# Substitutions in a nanobody directed at BamE

Target, outer membrane protein assembly factor BamE from Rhizomicrobium (possibly a single domain): MAVQPPAPLPTPAPARPKRIVKEETKEPERLASVDPKSLIGLQPNAVERLLGSPTNVTRSTPSLVWTYAGQGCSFKVVFYPDIKTESFHALKFSASNGEDNSCIRNILTVKSNGPS

Starting nanobody (VHH): QVQLQESGGGLVQAGGSLRLSCAASGSISIILFTGWYRQAPGKQRELLASINDDGGTYYADSVKDRFTISRDNAKNTVYLQINSLKPEDTAVYYCNSLILTTSPRLEKYWGQGTQVTVSS

Folding the sequences together gives this model.
Amino acid sequence: MAVQPPAPLPTPAPARPKRIVKEETKEPERLASVDPKSLIGLQPNAVERLLGSPTNVTRSTPSLVWTYAGQGCSFKVVFYPDIKTESFHALKFSASNGEDNSCIRNILTVKSNGPS
Amino acid sequence: QVQLQESGGGLVQAGGSLRLSCAASGSISIILFTGWYRQAPGKQRELLASINDDGGTYYADSVKDRFTISRDNAKNTVYLQINSLKPEDTAVYYCNSLILTTSPRLEKYWGQGTQVTVSS
Repeated sequence: MAVQPPAPLPTPAPARPKRIVKEETKEPERLASVDPKSLIGLQPNAVERLLGSPTNVTRSTPSLVWTYAGQGCSFKVVFYPDIKTESFHALKFSASNGEDNSCIRNILTVKSNGPS
Repeated sequence: QVQLQESGGGLVQAGGSLRLSCAASGSISIILFTGWYRQAPGKQRELLASINDDGGTYYADSVKDRFTISRDNAKNTVYLQINSLKPEDTAVYYCNSLILTTSPRLEKYWGQGTQVTVSS
């Protein structure tokens, strides 16, 4: 017997709801301001909530490296294991151009705008 | 999709042993951690042992010296050897694994559990 919520069923393609209420597509430019130092100590799911899915994941034992591709920079988050929590936590980060703050903003801008 | 399946449970006399298996299947790149848990009726689920992909292990004080966790990466399977079983070890045993999928996604997965019943 599973003691956890059941795994989500595969979702069929969402039916387009008929919009009876006039509702504009609202895409506020929510450029989240993420301080790179705030990543330290976070587990992967918390980092994913802040930065989104990584472009690439590399296992470099003992570490797990997430790479985010931006325009003109790449940003890496390096996780190390914690056996007691059965997960990883971020201990390092770096931008390829050495400009951590601007690189992380670039990544977030690319993700929030989405290619159209 | 990834699935975990526990096996190896059953009815055993006090003092006996069982070997539990947690087999992972699906689009798996690497299993990074696996923990074995148990839950008896009316009790909270408790962590018993865990193992990471480079061989580090942890054991709860209540089961160290009696339980041994191990893995076979080629089979995507983690084992829990449970020895010197006592009636209070009666529970449903679950595995939980942190898995990097081929997509890639890094997620935790639970198995459905295997019953262990220890008769006095």

The site spanned the target's helical Pro44 and Glu48, its strand residues Val57, Arg59, Leu64 and Trp66, loop residue Thr61, and the strand and loop stretch from Pro81 to Phe88. All structures and binding effects here were computed, and none was measured.

Numbering runs sequentially along each chain, without an antibody scheme. Every substitution was in the nanobody, and each mutant was built on and compared with the baseline, the best design up to then.

## The face around target Arg59 and Glu86

Changing isoleucine 30 to leucine and leucine 100 to asparagine made the nanobody a much poorer predicted binder. Ile30 in CDR1 had grazed target Arg59, while Leu100 in CDR3 had packed against target Val57. The mutant could not be placed reliably. A polar amide suits a valine surface poorly, although either substitution could have been responsible.

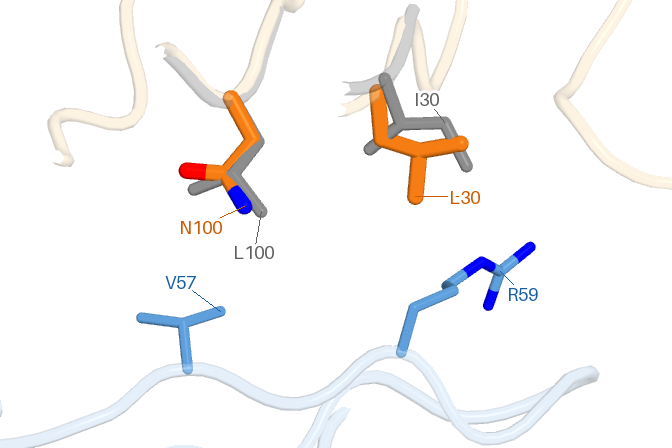
Leucine 100 to asparagine and isoleucine 30 to leucine, overlaid on the baseline pose near Val57 and Arg59, with old side chains gray, new ones orange and target residues blue. Each close-up shows one of several predicted models, with close polar atoms joined by dashes; some don't hold up in repeat predictions, and the text doesn't count them.

With leucine 32 to glutamate, glycine 35 to asparagine and serine 50 to asparagine, predicted affinity trailed the baseline's by far. Leu32 in CDR1 had rested on target Arg59, Leu64 and Phe88. Ser50 in CDR2 had packed against target Glu86, which Gly35 only brushed. No dependable pose emerged, perhaps partly because glutamate brought charge into a largely nonpolar patch.

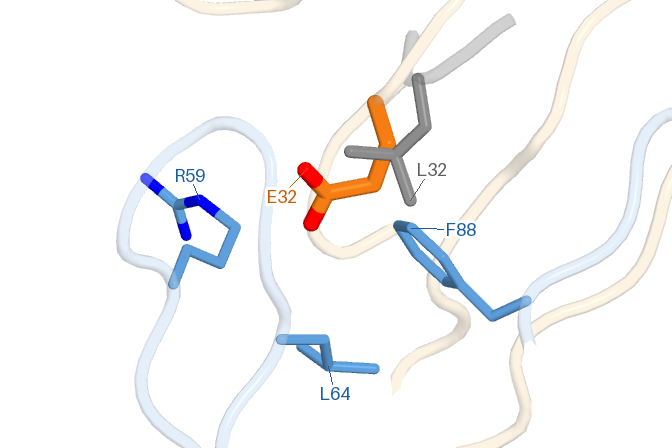
Leucine 32 to glutamate beside target Arg59, Leu64 and Phe88.

Serine 50 to histidine and arginine 105 to tyrosine, when placed in the baseline, shifted predicted binding very unfavorably and left the pose uncertain. Tyrosine could not reproduce the salt bridge from CDR3's Arg105 to target Glu48, and histidine may have crowded target Glu86.

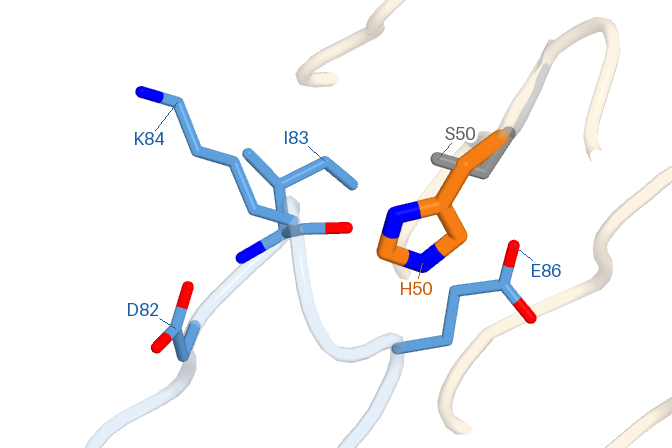
Serine 50 to histidine, overlaid on the baseline pose near target Asp82, Ile83, Lys84 and Glu86.

Our calculations indicated that phenylalanine 33 to tyrosine, glycine 35 to lysine and glycine 56 to methionine together strongly disfavored complex formation. Phe33 in CDR1 had nestled among target Pro81, Ile83, Glu86, Ser87 and Phe88, while Gly56 in CDR2 skimmed target Ile83. No convincing complex formed, possibly because the added hydroxyl or the long side chains lacked room.

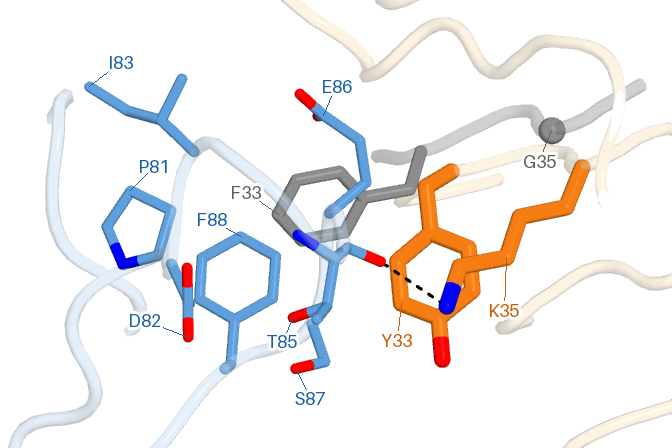
Phenylalanine 33 to tyrosine and glycine 35 to lysine beside target Pro81, Ile83, Glu86 and Phe88.

Glycine 35 to aspartate with isoleucine 51 to leucine probably left the nanobody binding far less tightly, as predicted, and without a settled pose. Ile51 in CDR2 had made no lasting target contact. Aspartate might have repelled target Glu86, but asparagine and lysine at 35 had also appeared in much poorer mutants, so limited space was a more general explanation.

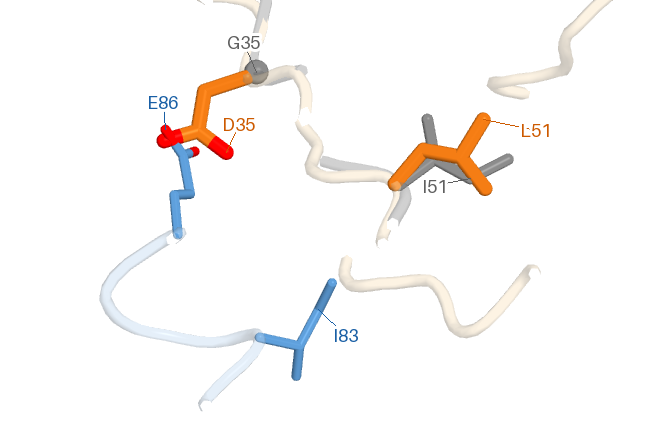
Glycine 35 to aspartate and isoleucine 51 to leucine, overlaid on the baseline pose near target Ile83 and Glu86.

## CDR3 and CDR2 contacts

Due to leucine 100 to isoleucine alone, the predicted interaction was undermined. Leucine's packing on target Val57 gave way to an uncertain pose. Both residues are hydrophobic and equal in size, so branching next to the backbone may have spoiled the fit.

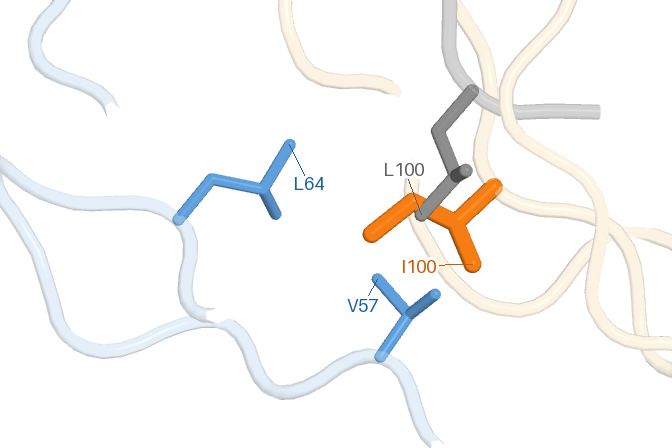
Leucine 100 to isoleucine beside target Val57 and Leu64.

Isoleucine 51 to asparagine, aspartate 53 to asparagine and leucine 106 to tryptophan made modelled binding much worse. Asp53 in CDR2 had formed a salt bridge with target Arg59, and Leu106 in CDR3 had lain against target Pro44 and Trp66. The mutant found no reliable placement. Lost charge, added bulk or a disturbed nanobody core could each have contributed.

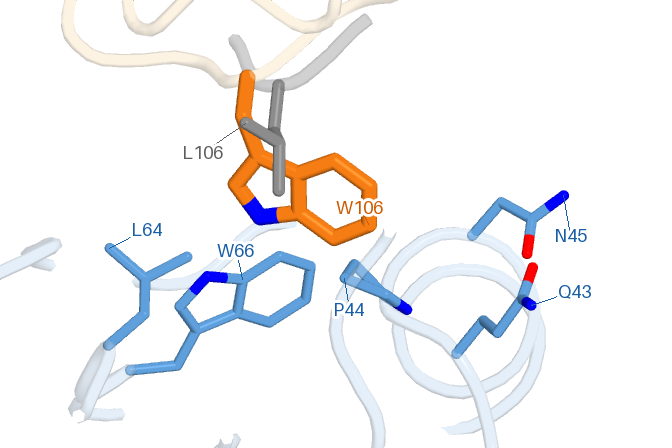
Leucine 106 to tryptophan, overlaid on the baseline pose near target Pro44, Leu64 and Trp66.

The predicted affinity conferred by serine 50 to valine, tyrosine 58 to serine and proline 104 to arginine exceeded that of the baseline. Val50 kept the contact with target Glu86 and added target Ile83. Ser58 in CDR2 also packed against that isoleucine, which tyrosine had only grazed. In CDR3, Arg104 merely brushed target Thr55, Asn56 and Val57, whereas proline had packed on the valine, and the Arg105 salt bridge disappeared. Closer packing around target Ile83 plausibly outweighed these losses. All three substitutions were carried forward.

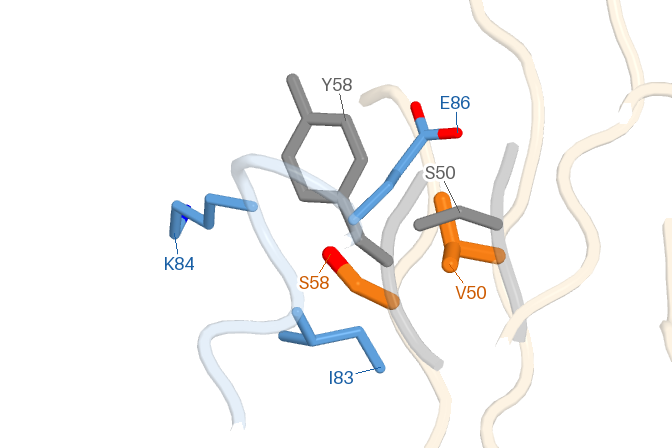
Serine 50 to valine and tyrosine 58 to serine beside target Ile83, Lys84 and Glu86.

Serine 58 to leucine and lysine 108 to arginine, introduced together, shifted predicted binding favorably. Leu58 packed on target Lys84 as well as Ile83, presumably using lysine's nonpolar stem. In CDR3, Lys108 had scarcely reached target Thr85 and Glu86, but arginine donated a hydrogen bond to the Glu86 backbone. The Arg105 salt bridge returned, while framework Leu47 lost its contact with target Glu86. Both substitutions entered the baseline, their separate contributions unknown.

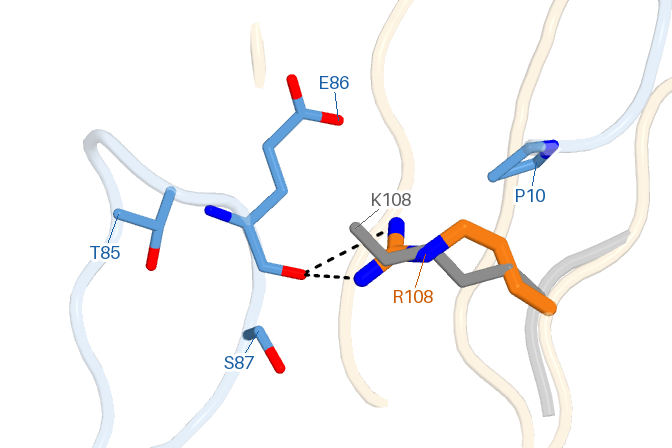
Lysine 108 to arginine near target Thr85, Glu86 and Ser87, with the old binder overlaid on the new pose.

Our calculations indicated that arginine 104 to asparagine favored complex formation. In the current baseline, Arg104 had packed against target Asn56 and hydrogen bonded to it and to the target Val57 backbone. Asparagine simply packed on Val57. The contacts did not explain the gain, although a shorter side chain may cost less to immobilize. Asn104 was retained.

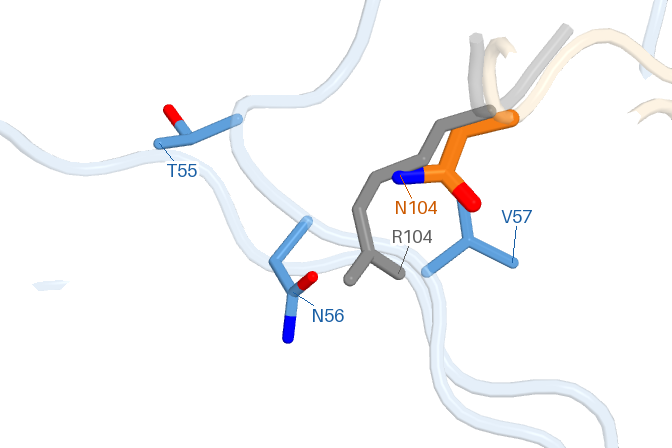
Arginine 104 to asparagine beside target Thr55, Asn56 and Val57.

## Around target Phe88 and the salt bridges

Leucine 98 to tryptophan with arginine 105 to lysine was expected to leave the nanobody binding far less tightly. Leu98 in CDR3 had packed on target Ser87 and Phe88, and Arg105 had paired with target Glu48 while hydrogen bonding to target Ser53. The pose became unreliable. Tryptophan may have been too large, and lysine kept the charge without arginine's broad hydrogen-bonding group.

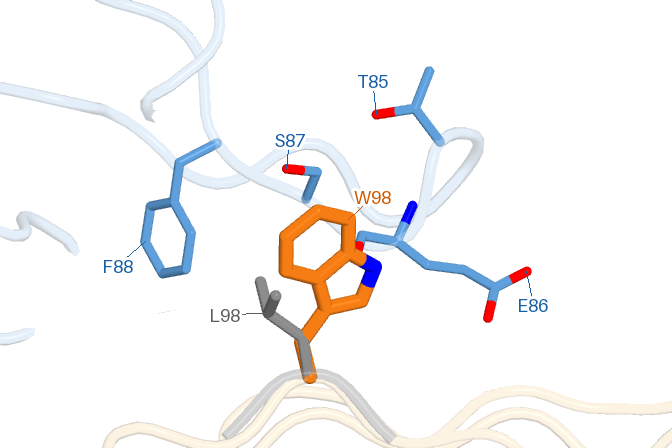
Leucine 98 to tryptophan, overlaid on the baseline pose near target Glu86, Ser87 and Phe88.

Due to phenylalanine 33 to methionine and aspartate 53 to tyrosine, the modelled interaction was weakened. Methionine kept phenylalanine's contacts except target Asp82. Tyrosine gave up the salt bridge, instead packing on target Arg59, Thr61, Pro62 and Phe88 and hydrogen bonding to the target Ser63 backbone. The pose shifted: Leu32 traded target Arg59 for Leu64, framework Tyr37 and Leu47 packed on target Glu86, Asp54 left target Thr61, and Leu98 left target Ser87. The new contacts apparently did not make up for the losses.

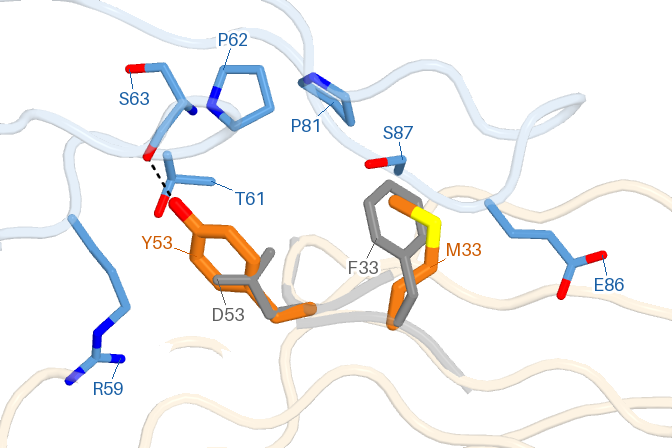
Phenylalanine 33 to methionine and aspartate 53 to tyrosine near target Arg59, Thr61, Pro81 and Glu86, with the old binder overlaid on the new pose.

Aspartate 53 to valine, aspartate 54 to glutamine and arginine 105 to lysine made predicted binding far worse, with no trustworthy pose. Valine could not pair with target Arg59, and glutamine replaced a CDR2 residue resting on target Thr61. Altering both salt bridges at once was a plausible cause.

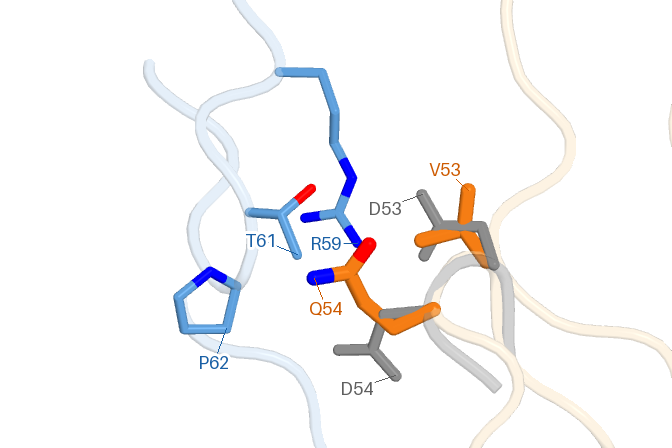
Aspartate 54 to glutamine and aspartate 53 to valine, overlaid on the baseline pose near target Arg59, Thr61 and Pro62.

## Packing around target Ile83, Val57 and Pro44

The computed affinity conferred by valine 50 to glutamine fell far below the baseline's. Valine had fitted against target Ile83 and Glu86, whereas the mutant had no dependable pose. Taken with the asparagine and histidine mutants, this suggested a tight space that accepted serine or valine but not larger polar groups.

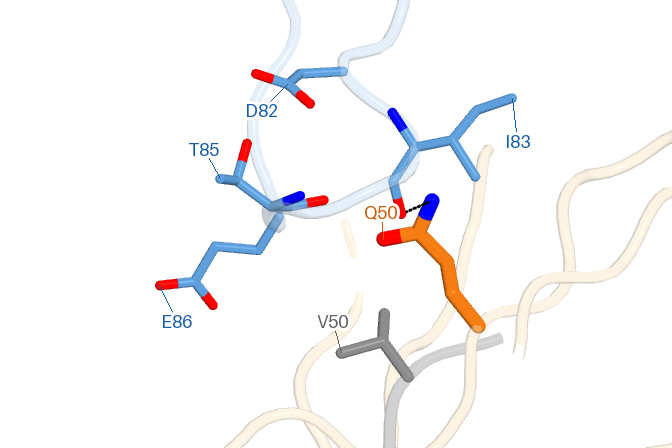
Valine 50 to glutamine beside target Asp82, Ile83, Thr85 and Glu86.

Glycine 56 to alanine, leucine 58 to glutamine and arginine 108 to threonine, once in the baseline, shifted predicted binding sharply for the worse and left the placement unresolved. Alanine added bulk near target Ile83, glutamine made the contact with target Ile83 and Lys84 more polar, and threonine was probably too short to reach the target Glu86 backbone. None could be singled out.

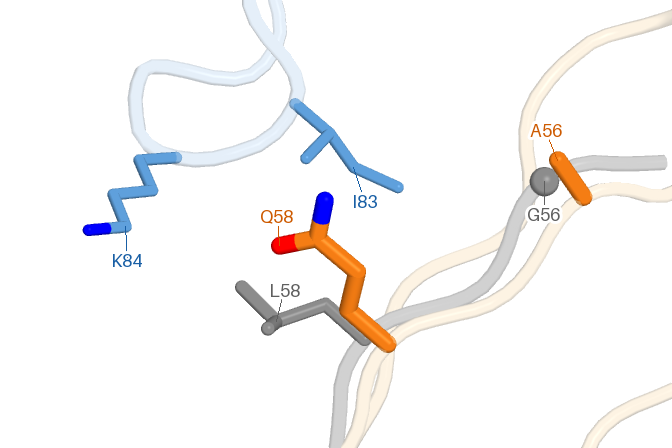
Leucine 58 to glutamine and glycine 56 to alanine, overlaid on the baseline pose near target Ile83 and Lys84.

Our calculations indicated that leucine 100 to valine disfavored complex formation. Valine still packed on target Val57, and Leu32 gained a contact with target Leu64, so the contacts alone did not account for the decline. As with isoleucine, branching near the backbone may have fitted less well.

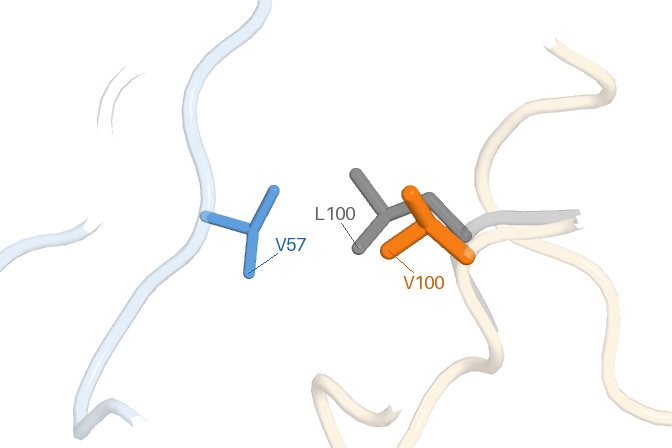
Leucine 100 to valine beside target Val57, with the old binder overlaid on the new pose.

Phenylalanine 33 to histidine, arginine 105 to tyrosine and leucine 106 to phenylalanine probably left the nanobody binding far less tightly, judging by the calculations, and no reliable pose remained. Histidine was more polar than the ring it replaced, tyrosine could not form the salt bridge to target Glu48, and phenylalanine may have crowded target Pro44 and Leu64, where Leu106 had rested.

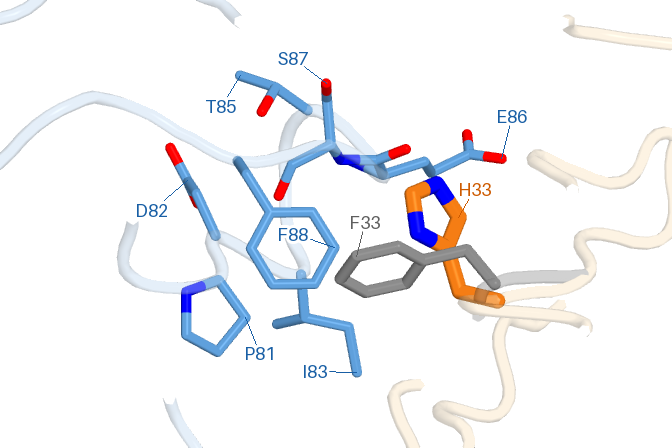
Phenylalanine 33 to histidine, overlaid on the baseline pose near target Pro81, Ile83, Glu86 and Phe88.

## The resulting interface

The best design carried serine 50 to valine, tyrosine 58 to leucine, proline 104 to asparagine and lysine 108 to arginine. It was predicted to bind far better than the starting nanobody, through a confidently modelled interface.

Final sequence: QVQLQESGGGLVQAGGSLRLSCAASGSISIILFTGWYRQAPGKQRELLAVINDDGGTLYADSVKDRFTISRDNAKNTVYLQINSLKPEDTAVYYCNSLILTTSNRLERYWGQGTQVTVSS

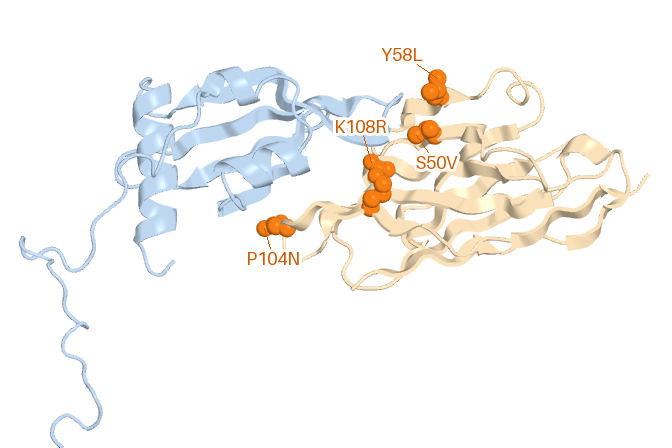
The whole final complex, with the target pale blue, the binder pale orange and side chains differing from the start as orange spheres.

The predictions favored a nonpolar core, with nanobody Phe33 against the target's Pro81 to Phe88 stretch, Leu32 and Leu98 on target Phe88, and compact Val50 with Leu58 on target Ile83. Along CDR3, they favored leucine at 100 and asparagine over arginine at 104, both on target Val57, with Leu106 against target Pro44 and Leu64. Polar anchors completed the interface: Asp53 to target Arg59, Arg105 to target Glu48 and Ser53, Tyr37 to target Glu86, and Arg108 to that residue's backbone.

The clearest substitutions to avoid, each tested alone, were glutamine at 50 and isoleucine or valine at 100. The predictions also ran against replacing Phe33, Asp53, Arg105 or the glycines at 35 and 56, and against aromatic bulk at 98 or 106, although that evidence came only from combined substitutions.